The target is a MoaD/ThiS family protein from Nitrososphaerota.

Target sequence: MRSMHLSEGSDVKQKILVRILGPLKELSEVSALELETSGDESVLDALRKLPEKLRERILEADEVSPDILLLVDGVEVSCLGSPKKIPVREVKEISLVPVVHGG

Starting nanobody, numbered sequentially along the chain: QVQLVESGGGLVQAGGSLRLSCAASGFTDSILPTHWYRQAPGKEREWVAAISNELGLTHYADSVKGRFTISRDNAKNTVYLQMNSLKPEDTAVYYCNVLVLFEAIGARPYWGQGTQVTVSS

In silico complex, binder last:
């Protein structure tokens, strides 16, 4: 069988690629991270697992900071829905980058 | 510097078609998701469609699925919105939004001036 192996779903570890773009790389010292999660967790749940310095920069009060652009599969997440409602199993990669307002 | 040139708007009868273009220039290697938004008089701006730069994945608002197609010509750095089976409800100013990554400072959104689409019944 097939994709219907559900008795083990809660124990299945999955990895999601999180790309760290622009000046956020100074906090992470890497351009990408892999986070271990289950497919039932949301994008927001995965972001809570970021290393503390990144997580504090990315999340404010359990929401993505307005200064941070969250891309899911290369598209701005606001076009797809709430990070709280997008399951990780539907996502190939996440990208995080600070948003720069006009100069 | 980044420049956006929108074109292709106009007046068309219901059932007709238009193709909008958004040509972008003046940027370096970066992530460039491109979105189309629209705003009708007296209404809030509404997202219409998006195309990712690296993966070429497309996404559409429910109101335009099956009628609109977003595409990209990478050689021309131009994103198109093919609008078929137009309805009076599609009447709006259409805006392209391009996101440019500057490695040292972050991502910066750019907006076009908009192009008017008017669909007569």
């Amino acid at each position: 069988m097939r994709s219907m192996h559900l008795s083990e779903g809660s124990d299945v570890k999955q990895k999601i690629l999180v790309r760290i773009l622009g000046p956020l790389k100074e906090l992470s010292e890497v351009s990408a991270l892999e986070l271990e999660t289950s497919g039932d967790e949301s994008v927001l749940d995965a972001l809570r697992k970021l290393p503390e310095k990144l997580r504090e920069r990315i999340l404010e009060a359990d929401e993505v900071s307005p200064d941070i652009l969250l891309l899911v599969d290369g598209v701005e997440v606001s076009c797809l829905g709430s990070p709280k409602k997008i399951p990780v199993r539907e996502v190939k990669e996440i990208s995080l980058v600070p948003v720069v307002h006009g100069g | 510097q980044v420049q956006l040139v929108e074109s292709g708007g106009g007046l068309v009868q219901a059932g007709g078609s238009l193709r909008l273009s958004c040509a972008a220039s003046g940027f370096t290697d970066s992530i460039l998701p491109t979105h189309w938004y629209r705003q009708a008089p007296g209404k809030e701006r509404e997202w219409v469609a998006a195309i990712s730069n690296e993966l070429g994945l497309t996404h559409y608002a429910d109101s335009v699925k099956g009628r609109f197609t977003i595409s990209r010509d990478n050689a021309k750095n131009t994103v198109y919105l093919q609008m078929n089976s137009l309805k009076p409800e599609d009447t709006a100013v259409y805006y392209c939004n391009v996101l440019v990554l500057f490695e040292a400072i972050g991502a910066r959104p750019y907006w076009g001036q908009g192009t008017q689409v008017t669909v007569s019944s």

All structures and outcomes here are computed predictions, and real binding may differ.

## Design 1: Ala104 to Pro

Ala104, in the nanobody's CDR3 loop, only grazes the target's Pro23. With proline here, the design is less likely to bind, by the model, and the starting sequence remains the running best. The light contact persists, but the binder's Glu54 now lies near the target's Glu93. That repulsion, or proline's restriction of the loop backbone, may account for the loss.

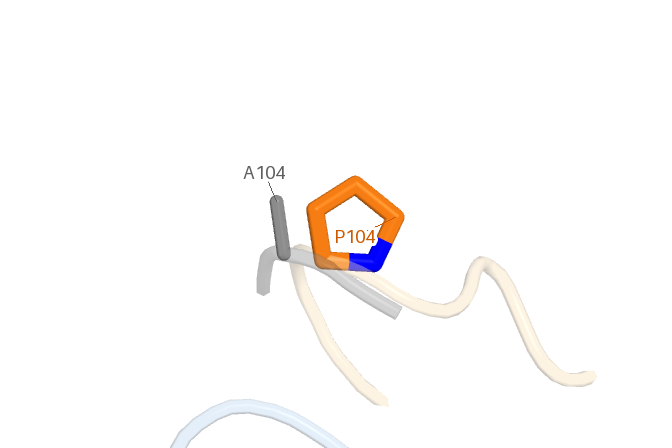
Ala104 to Pro, with the old side chain in gray and the new in orange; target residues, blue in these close-ups, are too distant to appear here. In every panel, a dashed line is a polar contact in that particular model; the discussion ignores those that don't recur across predictions.

## Design 2: Ala104 to Glu

The same alanine, at the edge of the target's Pro23, becomes glutamate. Predicted binding is about the same, so the change is not kept. Glutamate also just brushes Pro23, suggesting that this position has room for a charge but offers it no partner.

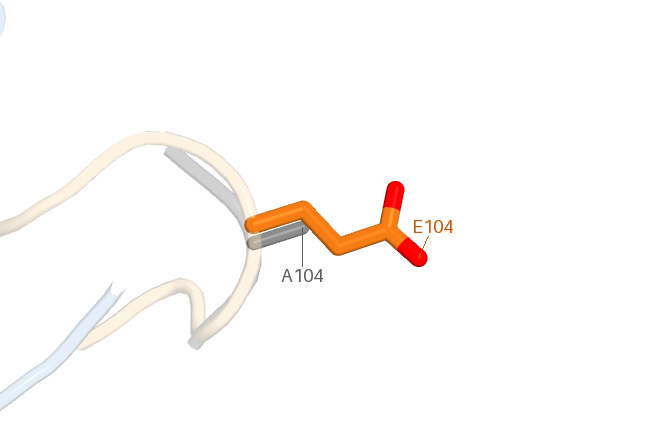
Ala104 to Glu, with no target residue near enough to draw.

## Design 3: Ala107 to Phe

Ala107 in CDR3 rests against the target's Val97 and forms backbone-to-backbone hydrogen bonds with its Pro98 and Val100. Phenylalanine is predicted to weaken binding severely and is dropped. The model cannot place this nanobody with confidence. Backbone pairing holds two chains close together, so there is probably room for a methyl group but not a ring.

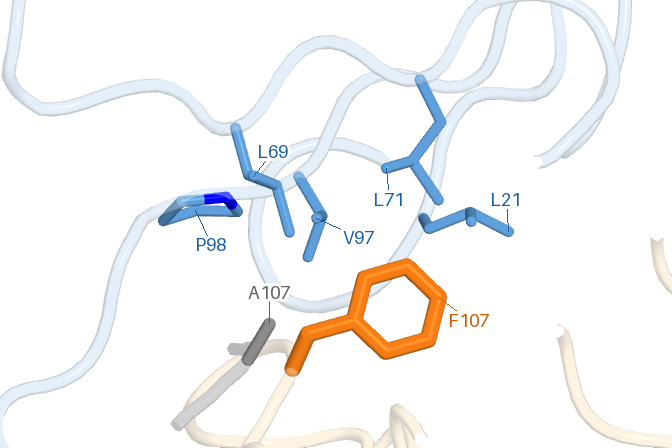
Ala107 to Phe, with the target's Leu21, Leu69, Leu71, Val97 and Pro98.

## Design 4: Pro109 to Arg

Pro109, further along CDR3, makes only glancing contact with the target's Val100. Arginine makes the design more likely to bind, by the model, and it becomes the running best. The long, positive side chain forms a salt bridge with the target's Glu76, a plausible source of the gain. In CDR1, Leu32 also picks up contact with the target's Leu71, and Pro33 with its Val75.

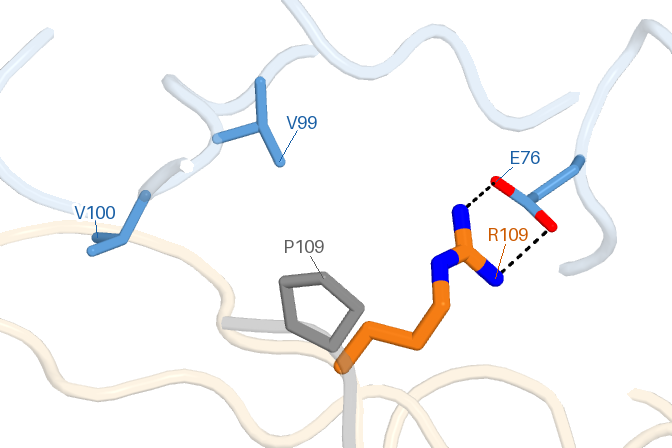
Pro109 to Arg, with the target's Glu76, Val99 and Val100.

## Design 5: Leu57 to Phe

Leu57 in CDR2 lies against the target's Asp73. Phenylalanine leaves predicted binding roughly where it was, and leucine stays. The ring leans on the target's Lys92 instead, apparently trading one contact for another of similar worth.

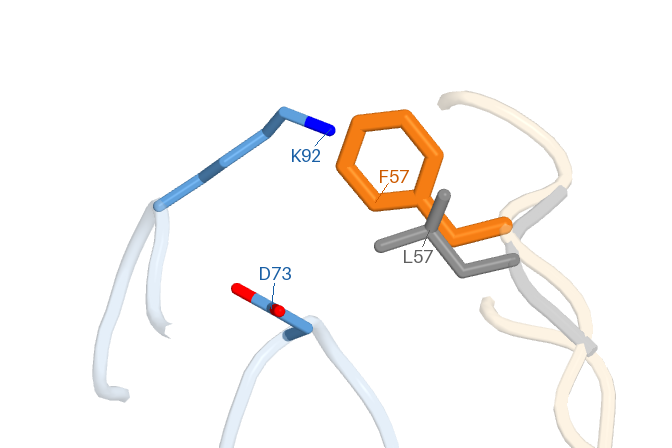
Leu57 to Phe, with the target's Asp73 and Lys92.

## Design 6: Leu32 to Lys

Leu32 in CDR1 packs against Leu71, on a strand of the target. With lysine, the design is far less likely to bind, by the model, and is set aside.

Lysine finds no stable contact, and the binder's Pro33 loses the target's Leu71 and Val75. CDR3 adjusts too: Leu99 leaves the target's Glu76 and joins Leu101 against its Leu71, while Glu103 gains a backbone hydrogen bond to its Gly22. Burying a charge is costly, which likely explains why lysine cannot stand in for leucine on this hydrophobic patch.

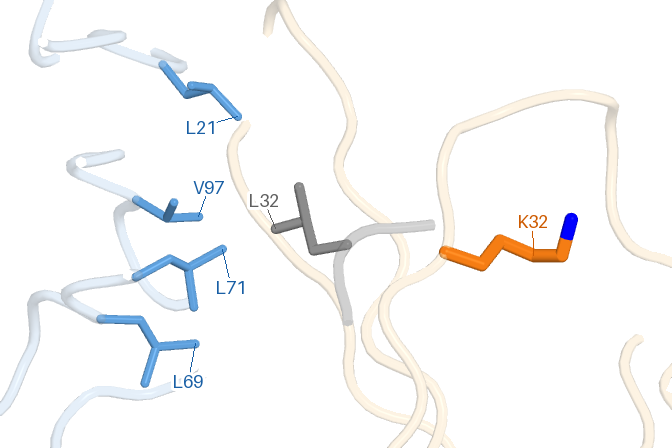
Leu32 to Lys, with the target's Leu21, Leu69, Leu71 and Val97.

## Design 7: Arg109 to Leu

The binder's Arg109 holds the salt bridge to the target's Glu76. Replacing it with leucine is predicted to weaken binding, so arginine stays. Leucine has no lasting contact with the target, and the binder's Leu99 also slips off Glu76. This supports the idea that arginine offers more than simply the removal of the original proline.

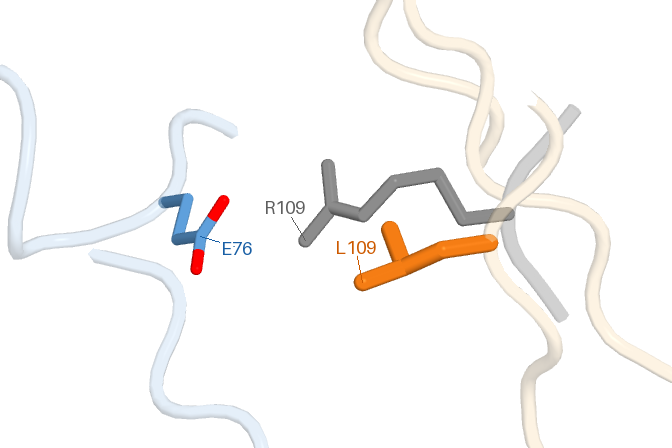
Arg109 to Leu, with the target's Glu76.

## Design 8: Leu32 to Glu, His59 to Glu, Gly106 to Tyr

The binder's Leu32 touches the target's Leu71, and His59 in CDR2 rests on its Val75 and Leu80. Gly106 in CDR3 skims the target's Pro23, Val97, Pro98 and Val100. Together the changes are predicted to weaken binding greatly, and none is kept.

No reliable pose emerges. Two charges replace residues that faced hydrophobic surface, and a large ring replaces a glycine close to the target. Any of these could be responsible.

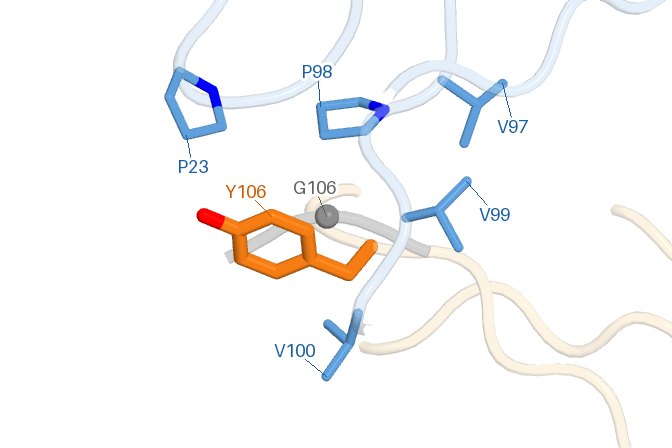
Gly106 to Tyr, with the target's Pro23, Val97, Pro98, Val99 and Val100.

## Design 9: Ile105 to Tyr

Ile105 in CDR3 packs against the target's Val100. The tyrosine design is about as likely to bind as the running best, by the model, and does not replace it. The ring only brushes the target's Pro23 and Val100, so isoleucine's closer contact seems to contribute little.

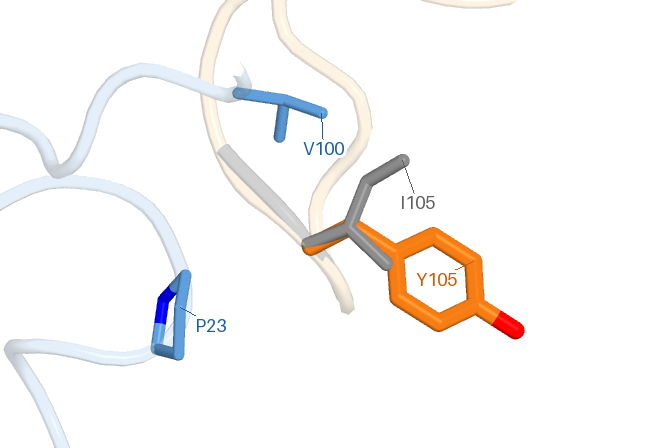
Ile105 to Tyr, with the target's Pro23 and Val100.

## Design 10: Leu99 to Val

The binder's Leu99, in CDR3, sits against the target's Leu69 and Glu76. Shortening it to valine makes no clear difference to predicted binding, and leucine is retained. Valine scarcely reaches either residue, which suggests that tight packing here is not essential.

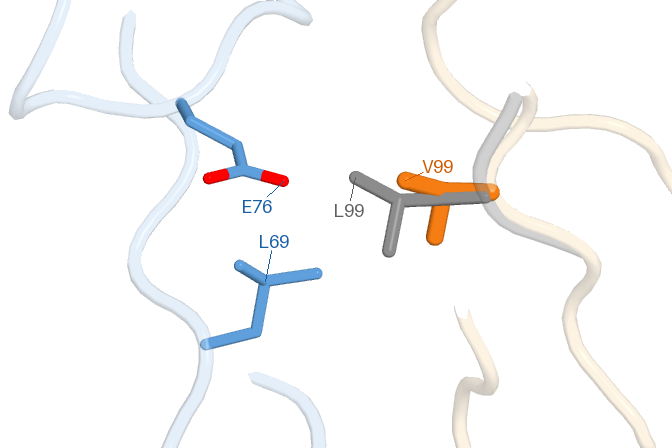
Leu99 to Val, with the target's Leu69 and Glu76.

## Design 11: Ile105 to Glu

Ile105, the binder residue resting on the target's Val100, now takes a negative charge. Predicted binding holds about level, and the running best is unchanged. Glutamate grazes the target's Pro23 and Val100, while the binder's Arg108 gains contact with Val100. A position that accepts both a ring and a charge is probably fairly exposed.

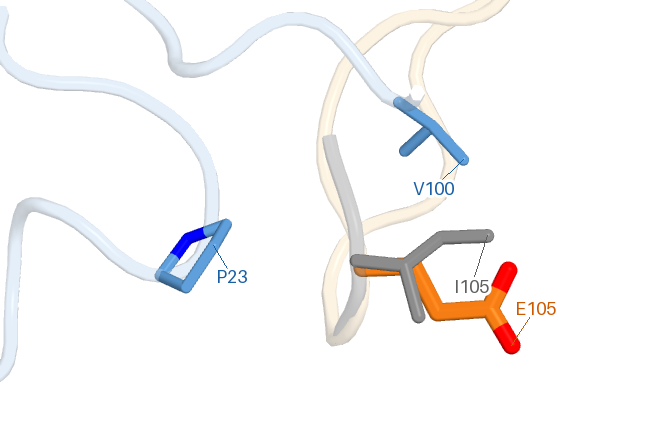
Ile105 to Glu, with the target's Pro23 and Val100.

## Design 12: Pro33 to Ala

Pro33 in CDR1 contacts the target's Leu71, Gly74 and Val75. Alanine is predicted to strengthen binding, and this design becomes the running best.

Alanine itself only grazes Gly74, but its surroundings shift. The binder's Leu32 moves from the target's Leu71 to its Leu21, Leu57 adds the target's Lys92, and Arg108 meets its Val100. Meanwhile the binder's His35 and Ser52 lose their packing on the target's Glu76 and Gly74, respectively. These mixed changes give no simple explanation, though a smaller, less rigid residue may let the loops settle better.

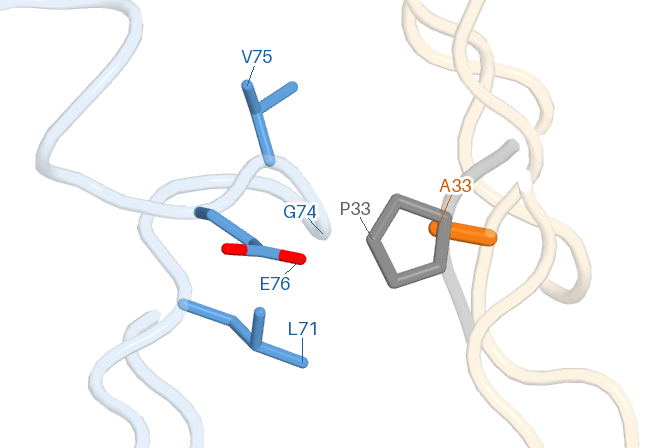
Pro33 to Ala, with the target's Leu71, Gly74, Val75 and Glu76.

## Design 13: Ser52 to Ala, Ile105 to Glu, Arg108 to Tyr

Ser52 in CDR2 lightly touches the target's Asp73 and Gly74, while Ile105 and Arg108 in CDR3 both lie on its Val100. The combination is neither more nor less likely to bind, by the model, and is not carried forward. Ala52 packs on Gly74, Tyr108 keeps the Val100 contact, and Glu105 skims the target's Pro23, Pro98 and Val100. The changes may each be neutral, or their effects may cancel.

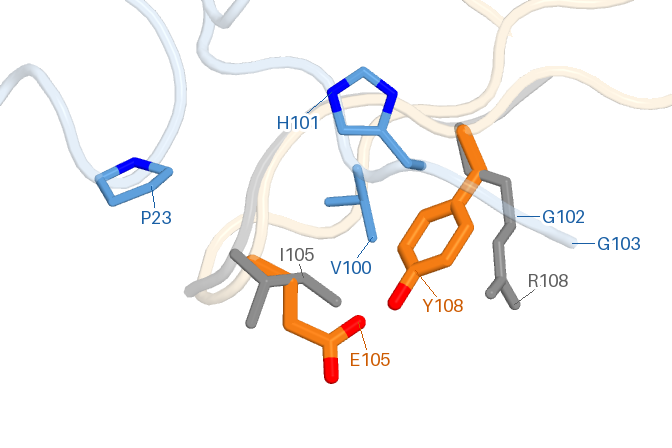
Arg108 to Tyr and Ile105 to Glu, with the target's Pro23 and Val100 through Gly103.

## Design 14: Ser30 to Asn

Ser30 in CDR1 has no consistent contact with the target. Asparagine leaves predicted binding essentially unchanged and is not adopted. It finds no partner either, as expected for a position outside the interface, although the binder's Leu32 regains the target's Leu71.

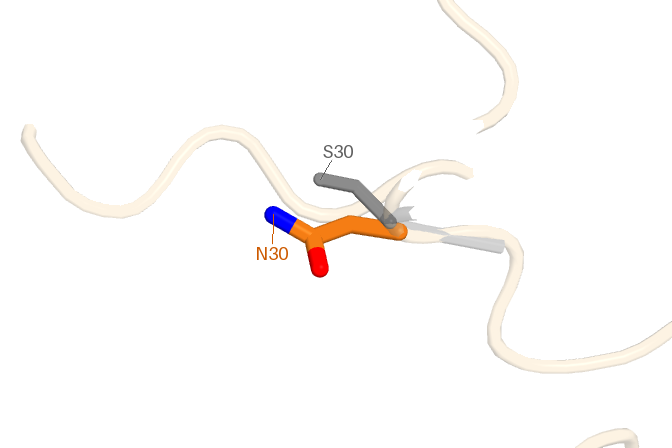
Ser30 to Asn, with no target residue close enough to show.

## Design 15: Leu57 to Asn

The binder's Leu57 now lies against both Asp73 and Lys92 of the target. With asparagine, the model gives about the same likelihood of binding, so leucine stays. The amide hydrogen-bonds to the backbone of Asp73, perhaps making up for the lost packing. The binder's Ser52 also settles on the target's Gly74, and Leu32 shifts from the target's Leu21 to its Leu71.

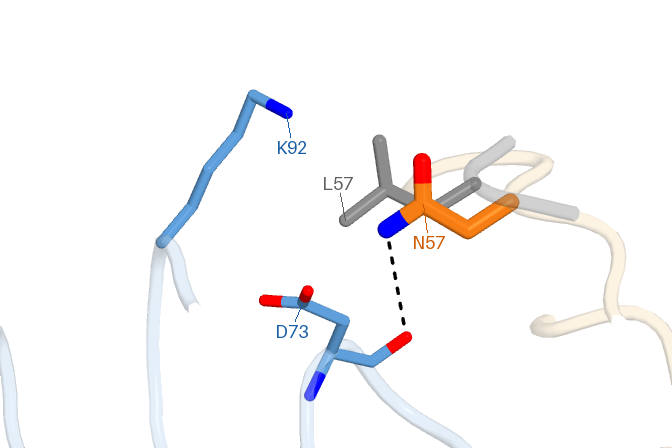
Leu57 to Asn, with the target's Asp73 and Lys92.

## Design 16: Ile105 to Glu, Arg108 to Tyr, Arg109 to Ser

In CDR3, Ile105 and Arg108 contact the target's Val100, and Arg109 pairs with its Glu76. Changing all three has little net effect on predicted binding, and the running best stands.

Ser109 has no steady partner, the binder's Leu99 loses Glu76, and Glu105 makes only light contacts. Tyr108, however, lies along the target's Val100, Gly102 and Gly103. That broader packing may offset the missing salt bridge, although this design cannot separate the effects.

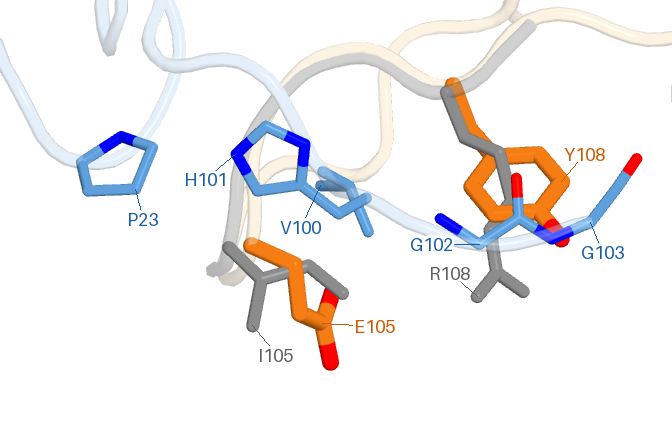
Arg108 to Tyr and Ile105 to Glu, beside the target's Pro23, Val100, His101, Gly102 and Gly103.

## Design 17: Leu55 to Ile, Ala107 to Asp, Arg109 to Asn

Leu55 in CDR2 touches the target's Glu93. In CDR3, Ala107 sits on the target's Val97 and pairs with its backbone, while Arg109 bridges to its Glu76. This design is much less likely to bind, by the model, and is discarded.

Its position on the target is uncertain. Asp107 is a natural suspect, since it puts a charge where phenylalanine was also poorly tolerated, but the other two changes may contribute.

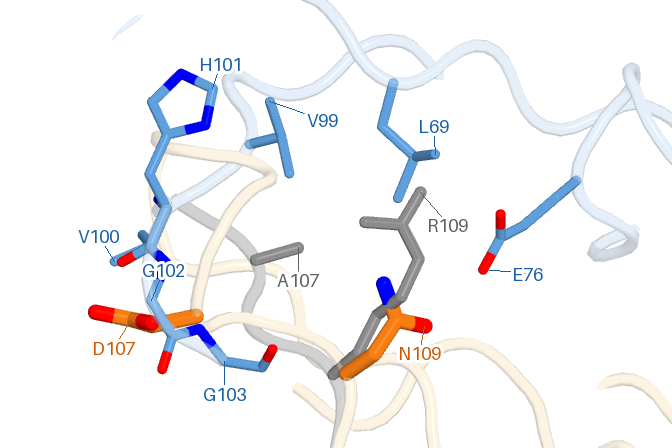
Ala107 to Asp and Arg109 to Asn, laid onto the earlier design's pose, with the target's Leu69, Glu76 and Val99 through Gly103.

## Design 18: Ser52 to Thr

The binder's Ser52 just reaches the target's Asp73 and Gly74. Threonine is predicted to weaken binding, so serine remains.

Thr52 packs on Gly74, but the binder's Leu32, Leu57 and Arg108 lose the target's Leu21, Lys92 and Val100, respectively. Alanine touched Gly74 without an overall cost in design 13, so threonine's branched shape may be what nudges the nanobody out of place.

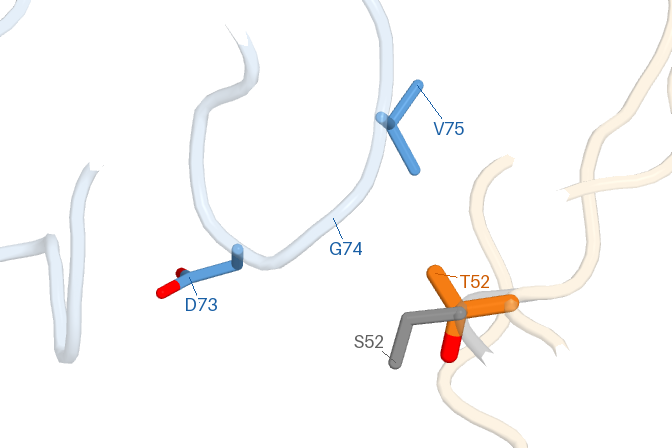
Ser52 to Thr, with the target's Asp73, Gly74 and Val75.

## Design 19: Asn53 to Tyr, Glu54 to Tyr, Arg108 to Tyr

In CDR2, Asn53 has no stable target contact, and Glu54 forms a salt bridge with the target's Arg19. Arg108 in CDR3 rests on the target's Val100. Together the three tyrosines make the design more likely to bind, by the model, and it becomes the running best.

Tyr53 stays clear of the target, Tyr54 packs against Arg19 and Glu93, and Tyr108 keeps Val100. The binder's Leu32 also regains the target's Leu71. A neutral ring at 54 can lie along both charged side chains without repelling Glu93, which may help, but no change here was tested alone.

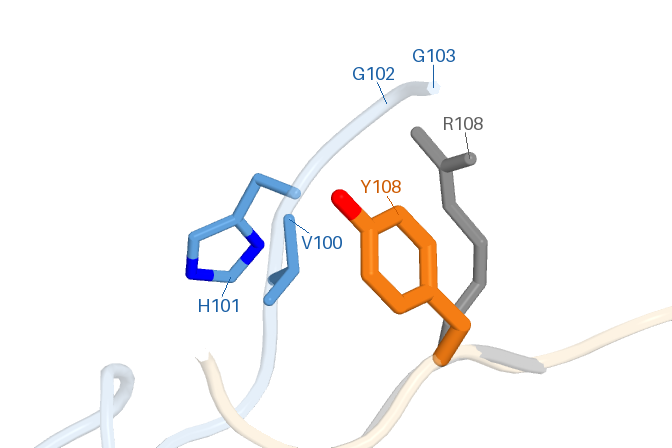
Arg108 to Tyr, with the target's Val100, His101, Gly102 and Gly103.

## What this target wants

Design 19 is the best overall, with a confidently modelled interface, and is predicted to bind much more strongly than the start. It carries Pro33 to Ala, Asn53 to Tyr, Glu54 to Tyr, Arg108 to Tyr and Pro109 to Arg.

Its sequence: QVQLVESGGGLVQAGGSLRLSCAASGFTDSILATHWYRQAPGKEREWVAAISYYLGLTHYADSVKGRFTISRDNAKNTVYLQMNSLKPEDTAVYYCNVLVLFEAIGAYRYWGQGTQVTVSS

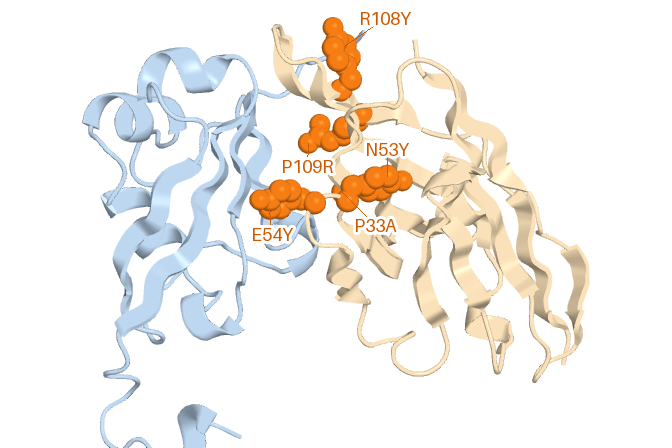
The final complex, with the target in pale blue, the binder in pale orange and side chains that differ from the start as orange spheres.

The predictions favor a nanobody that covers the target's hydrophobic surface. The binder's Leu32 sits on the target's Leu21 and Leu71, and Leu99 on its Leu71 and Glu76. The binder's His35, Trp47, Ala50 and His59 surround the target's Val75, with Trp47 extending to Cys79 and Leu80. A small residue at binder position 107 appears central, letting CDR3 pair with the backbone of the target's Pro98 and Val100.

Around this core, the modelled interface uses complementary charges: the binder's Arg109 with the target's Glu76, and Glu103 with its Lys25. The binder's His35 and His59 add hydrogen bonds to the target's Glu76 backbone and Asp73, respectively. Alanine is favored over proline at binder position 33, and tyrosines at 53, 54 and 108 are favored as a group. Positions 30, 57 and 105 tolerate the alternatives tried.

On the binder, the predictions argue against a charge at 32, bulk and possibly charge at 107, threonine at 52, proline at 104 and leucine in place of Arg109.